Designing a small helical binder for bacterial acylphosphatase

How can two helices grip a surface that mixes aromatic rings and prolines with charged side chains and exposed backbone? This site on bacterial acylphosphatase offers greasy surfaces to cover, but also polar groups that are costly to bury without a partner. The binder is a 64-residue miniprotein. Every structure here comes from computation, and each gain, loss or tie is an estimate rather than a measurement.

Target sequence: MAAIIARRFLISGRVQGVFFRWFAKERADSLSLKGWVCNLPDGKVEVWAEGEEDKIRELRSHLQQGPPEAYVTSVQETEEEPRRIYTNFSISHFYR

Starting binder sequence: SEEERLRRIPETAALEKRAAKRFFEVYGLLKSGKVGGEERKRLEKEYQELLELDRKIVEFFYQQ

This is the structural model for those sequences.
Amino acid sequence: MAAIIARRFLISGRVQGVFFRWFAKERADSLSLKGWVCNLPDGKVEVWAEGEEDKIRELRSHLQQGPPEAYVTSVQETEEEPRRIYTNFSISHFYR
Amino acid sequence: SEEERLRRIPETAALEKRAAKRFFEVYGLLKSGKVGGEERKRLEKEYQELLELDRKIVEFFYQQ
């Protein structure tokens, strides 16, 4: 079994309305990660990522930085079990 | 209404995708230092308009 792990990231700050989800998708795609990103009603952004541990750590670093105009105040990371059902990294536009 | 918002998701998603692509392109051009004068002023205005568009889309879906 490949060393596939899963992480859930909860991103706080000024992170909606700054194209954060598209930034996250571009970075995750470049790292061959699977999962999704969505805006939450409370103004946060949530990311689910599955893949190699070193690539997930790279993604976390990008999420902490954020796109231009974002101001990230925290990135809360939670260990999760890989679901292995995702074939790409997708944007959930407004509903979970 | 919730029904109206749900009906508009595909159209809004397509619009937001195009806007995001252009936003990062404009950002790259502005950061490059290769654009000045009136072209730079136009790109700076477009940059702000694209940010406003994304803010309005977020407000539309989360506004009661």

At the outset, binder Ala19, Ala20, Phe23, Phe24, Leu50, Leu51 and Asp54 surround target Phe19. Binder Glu16 pairs with target Arg21, while binder Phe61 and Tyr62 lie against target Phe94. Each candidate alters the working design, the best binder so far, and is compared with it.

What happens on changing glutamate 16 to valine, phenylalanine 24 to arginine, aspartate 54 to asparagine and tyrosine 62 to phenylalanine?

Result: Predicted affinity is far lower, and the changes are dropped. The binder settles in a different pose. Its residue 16 loses the salt bridge to target Arg21, residues 24 and 54 leave target Phe19, and residue 62 moves to target Tyr86. No single change can be blamed.

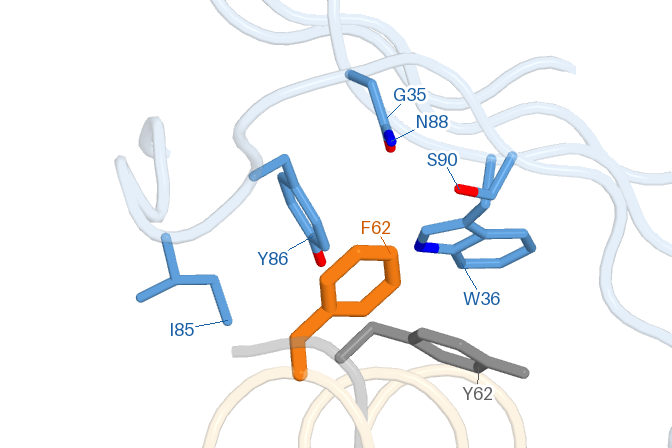
Tyrosine 62 to phenylalanine near target Trp36 and Tyr86, with the old binder overlaid on the new pose; old side chains are gray, new ones orange and target residues blue. The close-ups each come from a single predicted structure, whose polar contacts are dashed; the description keeps to bonds found in a majority of the models.

How does aspartate 54 to glutamine fare?

Result: This is a better predicted binder and becomes the working design. In the second helix, Asp54 hydrogen-bonded to the backbone of target Val18 and Phe19. Glutamine gives up those bonds but still rests against target Gly17 and Phe19. Elsewhere, binder Glu16 gains a hydrogen bond to target Trp22, and binder Tyr62 gains one to the backbone of target Ser92. A neutral amide may be cheaper to bury beside a ring than a carboxylate.

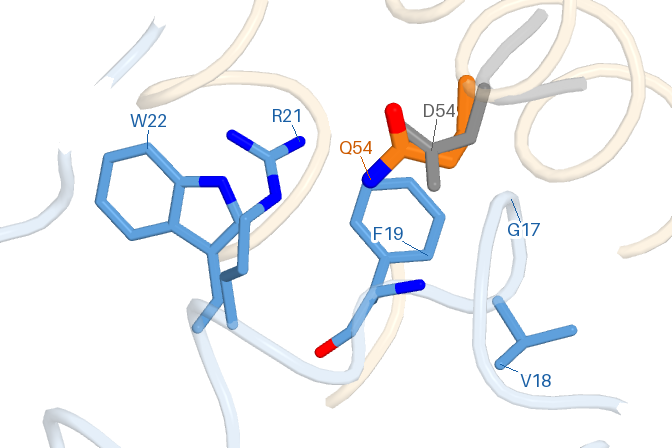
Aspartate 54 to glutamine, with target Gly17, Val18, Phe19 and Arg21.

What does leucine 50 to phenylalanine do?

Result: Predicted affinity is about the same, so leucine stays. Leu50 now only grazes target Phe19, whereas the larger ring lies against it. Binder Gln54 gains a hydrogen bond to target Arg21, but binder Glu16 loses its bonds to target Trp22 and His93. The gains and losses may cancel.

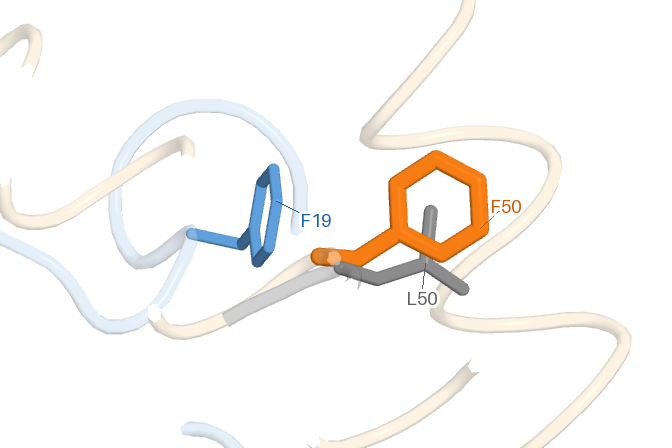
Leucine 50 to phenylalanine, with target Phe19.

In the first helix, what follows from glutamate 16 to alanine?

Result: The candidate is a poorer predicted binder and is set aside. Glutamate makes a salt bridge with target Arg21 and hydrogen bonds with target Trp22 and His93. Alanine merely brushes the two rings, and probably leaves these polar groups without a partner.

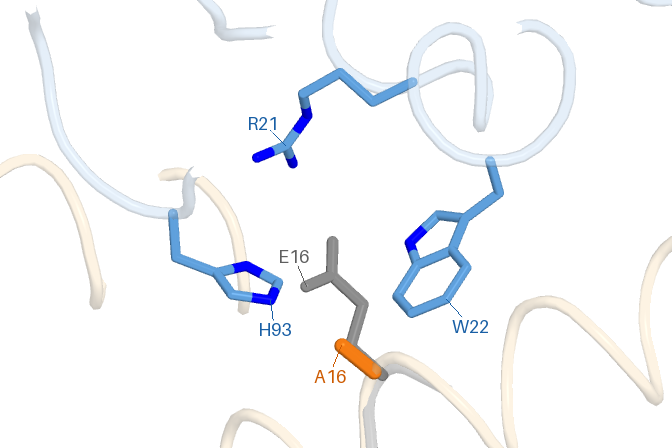
Glutamate 16 to alanine, with target Arg21, Trp22 and His93.

What about alanine 13 to leucine, phenylalanine 23 to leucine, phenylalanine 24 to methionine and tyrosine 62 to phenylalanine together?

Result: Predicted affinity is much lower, and none is kept. No reliable pose emerges, so new contacts cannot be read. Binder Phe23 and Phe24 both covered target Phe19, making the loss of their rings a plausible but unisolated cause.

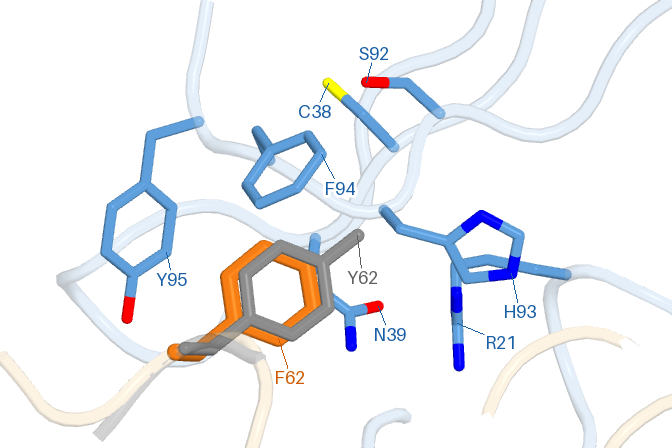
Tyrosine 62 to phenylalanine, overlaid on the earlier pose near target Asn39, Ser92 and Phe94.

How does tyrosine 62 to phenylalanine behave alone?

Result: Predicted affinity is higher, and the working design takes the change. Near the end of the second helix, tyrosine touched target Asn39 and the stretch from His93 to Tyr95, and hydrogen-bonded to the backbone of target Ser92. Phenylalanine lies instead against target Asn39, Leu40 and Pro41. Without a hydroxyl to satisfy, the ring may sit more comfortably on this patch. The earlier combinations containing it were a poor guide to its own effect.

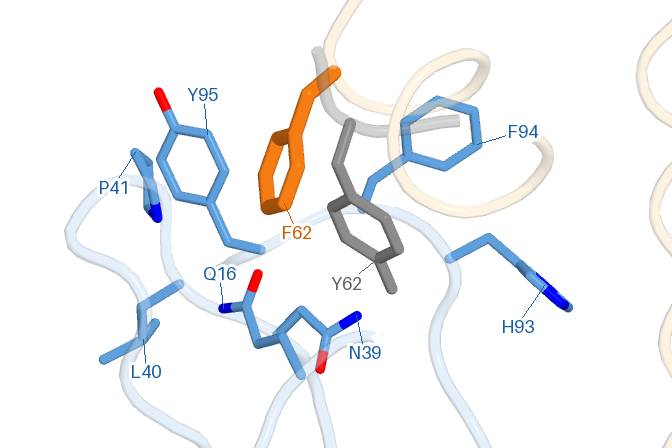
Tyrosine 62 to phenylalanine, with target Asn39, Leu40, Pro41 and Phe94.

What is the effect of glutamate 59 to alanine?

Result: Predicted affinity is essentially unchanged, and glutamate remains. Neither side chain at this second-helix position makes lasting contact with the target, which likely explains the tie.

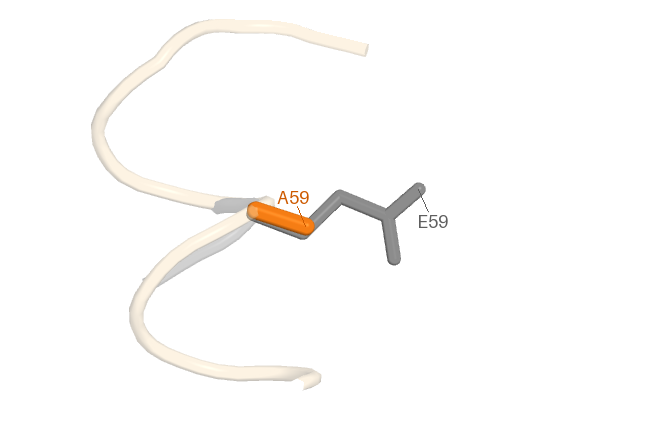
Glutamate 59 to alanine, with no target residue close enough to draw.

What comes of changing the binder's phenylalanine 23 to lysine?

Result: This makes a far poorer predicted binder, which is discarded. The first-helix ring lay against target Phe19, and with lysine no dependable pose is found. A flexible, charged chain is probably a poor substitute for a broad aromatic face.

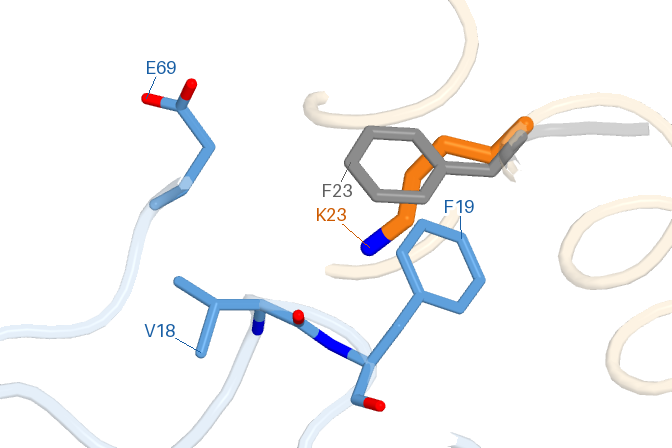
Phenylalanine 23 to lysine, overlaid on the earlier pose near target Phe19 and Glu69.

How does tyrosine 27 to histidine compare?

Result: The two tie in predicted affinity, so tyrosine stays. Both rings rest on target Pro68 from the first helix, suggesting that a smaller, more polar ring serves equally well there.

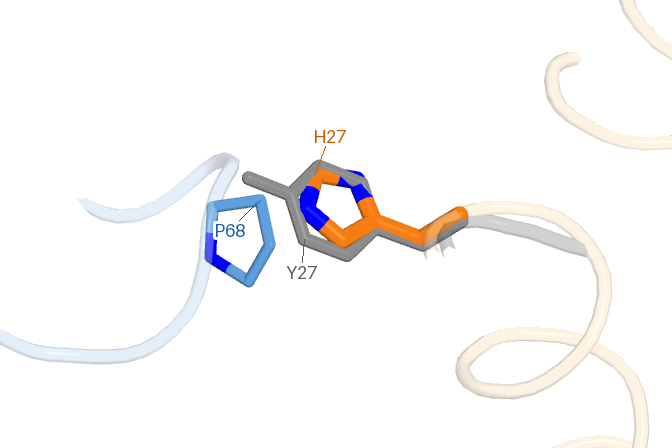
Tyrosine 27 to histidine, with target Pro68.

What if the binder's phenylalanine 23 is changed to alanine?

Result: Predicted affinity is far lower, and phenylalanine is retained. Alanine still touches target Phe19, while neighbouring binder Phe24 leaves target Pro67 and picks up target Trp22. Contact alone seems insufficient, perhaps because a methyl group covers so little and lets its neighbour shift.

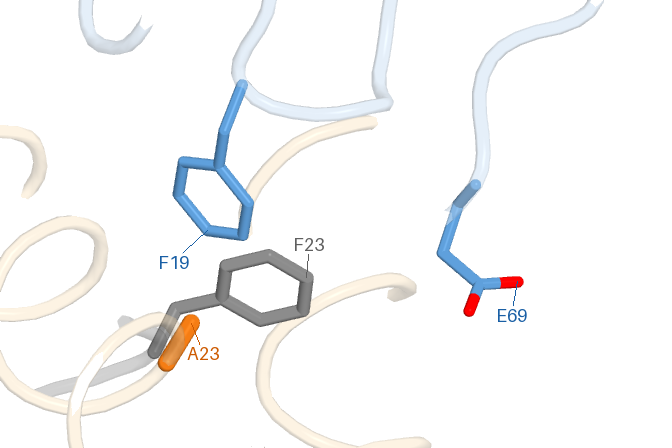
Phenylalanine 23 to alanine, with target Phe19 and Glu69.

What results from proline 10 to alanine, alanine 13 to lysine, tyrosine 27 to histidine and glutamine 48 to asparagine?

Result: The candidate is a better predicted binder, and all four changes enter the working design. Lys13 lies against target His93, which alanine scarcely reached, and binder Gln64 gains contact with target Phe94. His27 stays on target Pro68, while residues 10 and 48 make no lasting target contact before or after. The longer lysine may help, as may removing a proline from the first helix, but neither is tested alone.

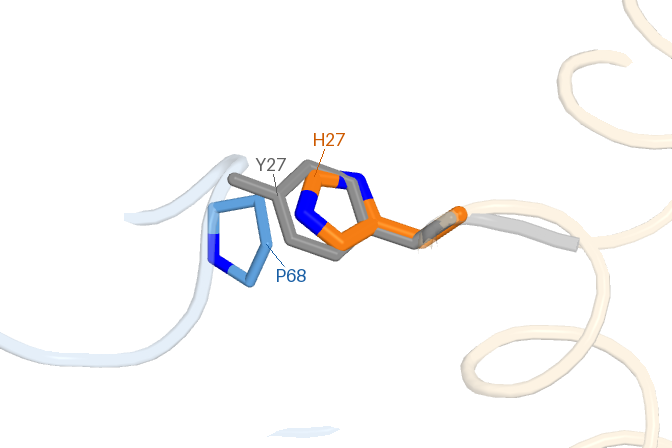
Tyrosine 27 to histidine, with target Pro68.

How do isoleucine 9 to leucine, phenylalanine 23 to leucine, leucine 51 to alanine and phenylalanine 61 to tyrosine fare together?

Result: Predicted affinity is much lower, and the set is rejected. There is no trustworthy pose. Binder Phe23 and Leu51 covered target Phe19, and binder Ile9 and Phe61 met target Phe94, so two patches are altered at once and their effects cannot be separated.

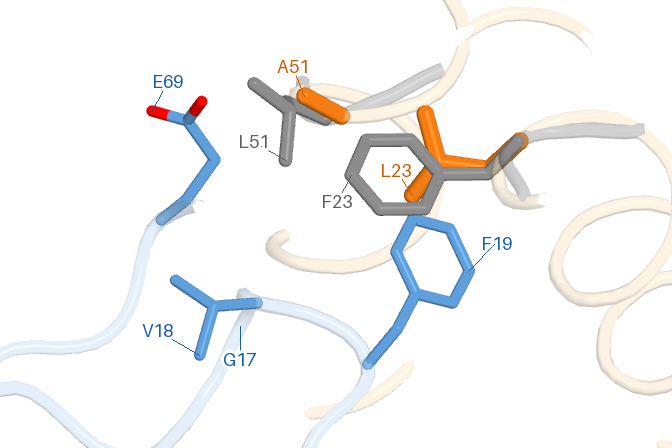
Leucine 51 to alanine and phenylalanine 23 to leucine, overlaid on the earlier pose near target Phe19 and Glu69.

What happens with the binder's phenylalanine 23 to tryptophan?

Result: Predicted affinity holds about level, and phenylalanine stays. Tryptophan keeps the contact with target Phe19 and also reaches target Pro68 and Glu69. A large aromatic face appears to be what matters, with no evident reward for the extra reach.

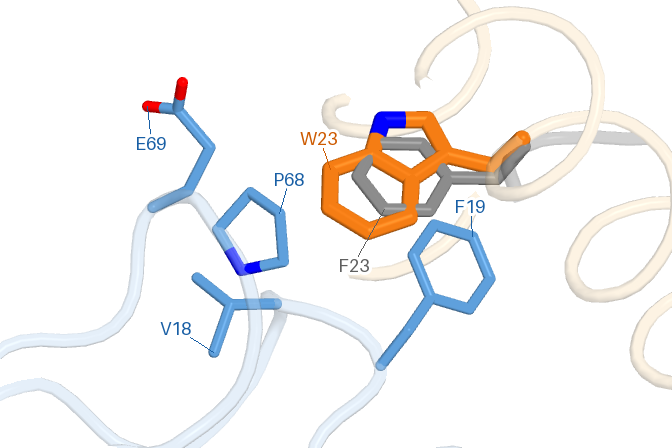
Phenylalanine 23 to tryptophan, with target Phe19, Pro68 and Glu69.

And the binder's phenylalanine 24 to methionine?

Result: This is a poorer predicted binder and is not kept. The ring touched target Phe19, Phe23 and Pro67, whereas methionine meets only target Pro68. Binder Arg55 also loses contact with target Gly17. A slender chain apparently cannot fill the space among these rings.

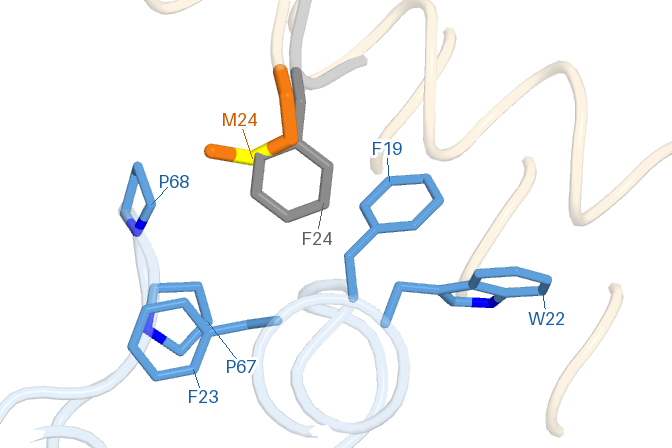
Phenylalanine 24 to methionine, with target Phe19, Phe23, Pro67 and Pro68.

What does glutamate 59 to alanine do in the present working design?

Result: Again predicted affinity hardly moves, and glutamate remains. The position still has no steady partner on the target.

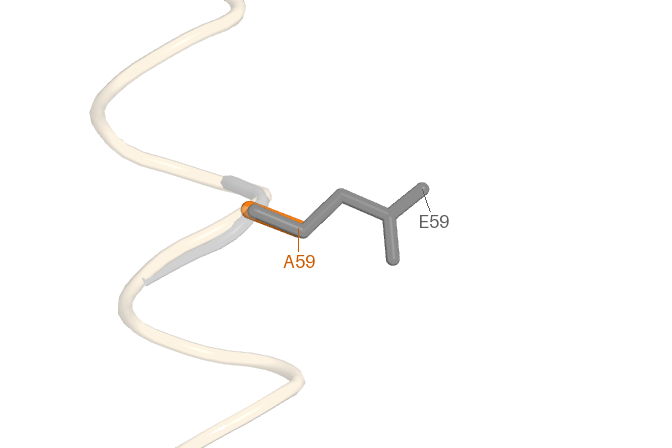
Glutamate 59 to alanine, with no target residue within drawing range.

What is the outcome of arginine 55 to glutamine?

Result: Predicted affinity is similar, so arginine stays. Both side chains reach from the second helix to target Gly17, suggesting that this contact does not need a positive charge.

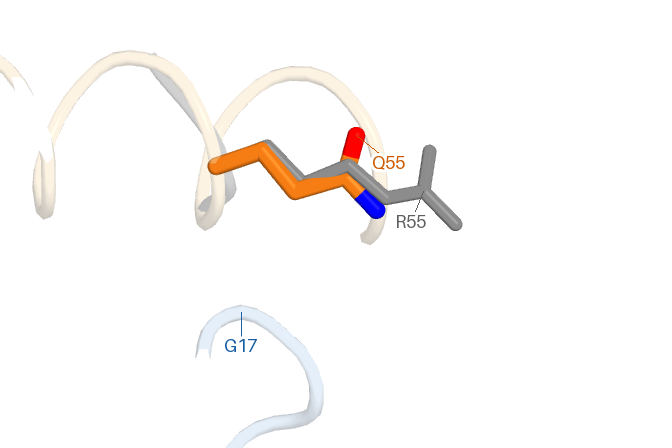
Arginine 55 to glutamine, with target Gly17.

How does leucine 50 to isoleucine compare?

Result: It is neither a better nor a poorer predicted binder, and leucine is kept. Isoleucine makes fuller contact with target Phe19, and binder Phe23 now touches target Glu69. As with phenylalanine at position 50, closer contact brings no predicted gain.

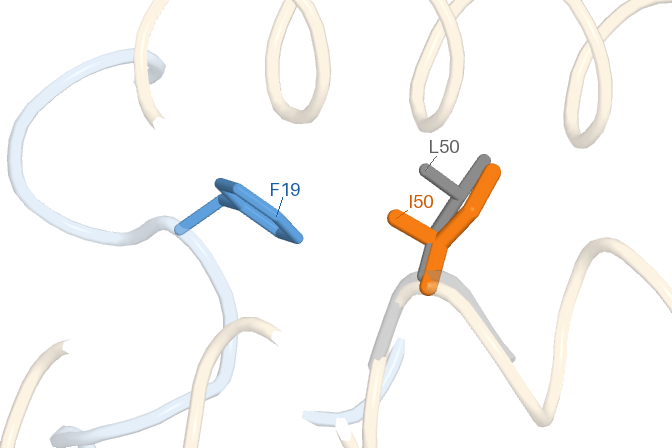
Leucine 50 to isoleucine, with target Phe19.

What does the binder's phenylalanine 23 to leucine do alone?

Result: Predicted affinity is far lower, and the change is rejected. No reliable pose remains. Leucine is hydrophobic but lacks the flat face that phenylalanine and tryptophan offer target Phe19, which seems to be the requirement. This change could by itself account for the losses in both combinations containing it.

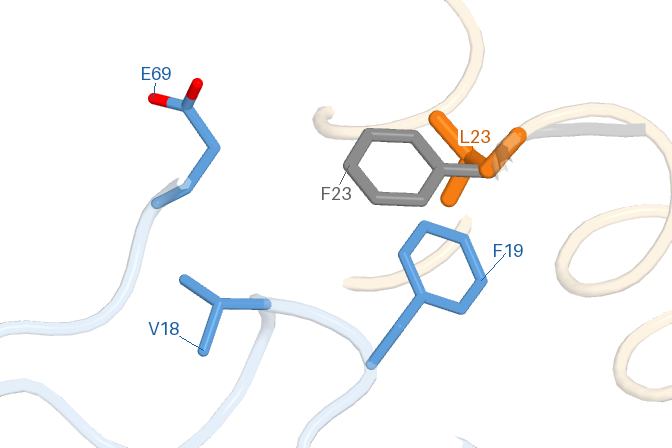
Phenylalanine 23 to leucine, overlaid on the earlier pose near target Phe19 and Glu69.

The best design overall carries Ala10, Lys13, His27, Asn48, Gln54 and Phe62. It is a far better predicted binder than the start, and its interface is modelled with confidence.

Final binder sequence: SEEERLRRIAETKALEKRAAKRFFEVHGLLKSGKVGGEERKRLEKEYNELLELQRKIVEFFFQQ

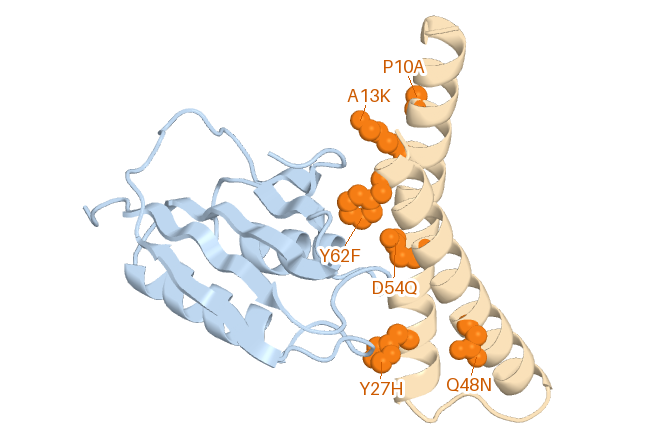
The final complex, with the target pale blue, the binder pale orange and side chains that differ from the start as orange spheres.

For this target, the predictions favor aromatic cover for its Phe19: phenylalanine or tryptophan at binder position 23, and phenylalanine at 24, which also meets target Phe23 and Pro67. They favor glutamate at binder 16 facing target Arg21 and His93, glutamine over aspartate at 54 beside target Gly17, and phenylalanine over tyrosine at 62 against target Asn39, Leu40 and Pro41. Lysine at binder 13 is supported only as part of a group. Binder positions 27, 50, 55 and 59 tolerate the replacements tried. The changes to avoid, by these predictions, are lysine, alanine or leucine at binder 23, methionine at 24 and alanine at 16.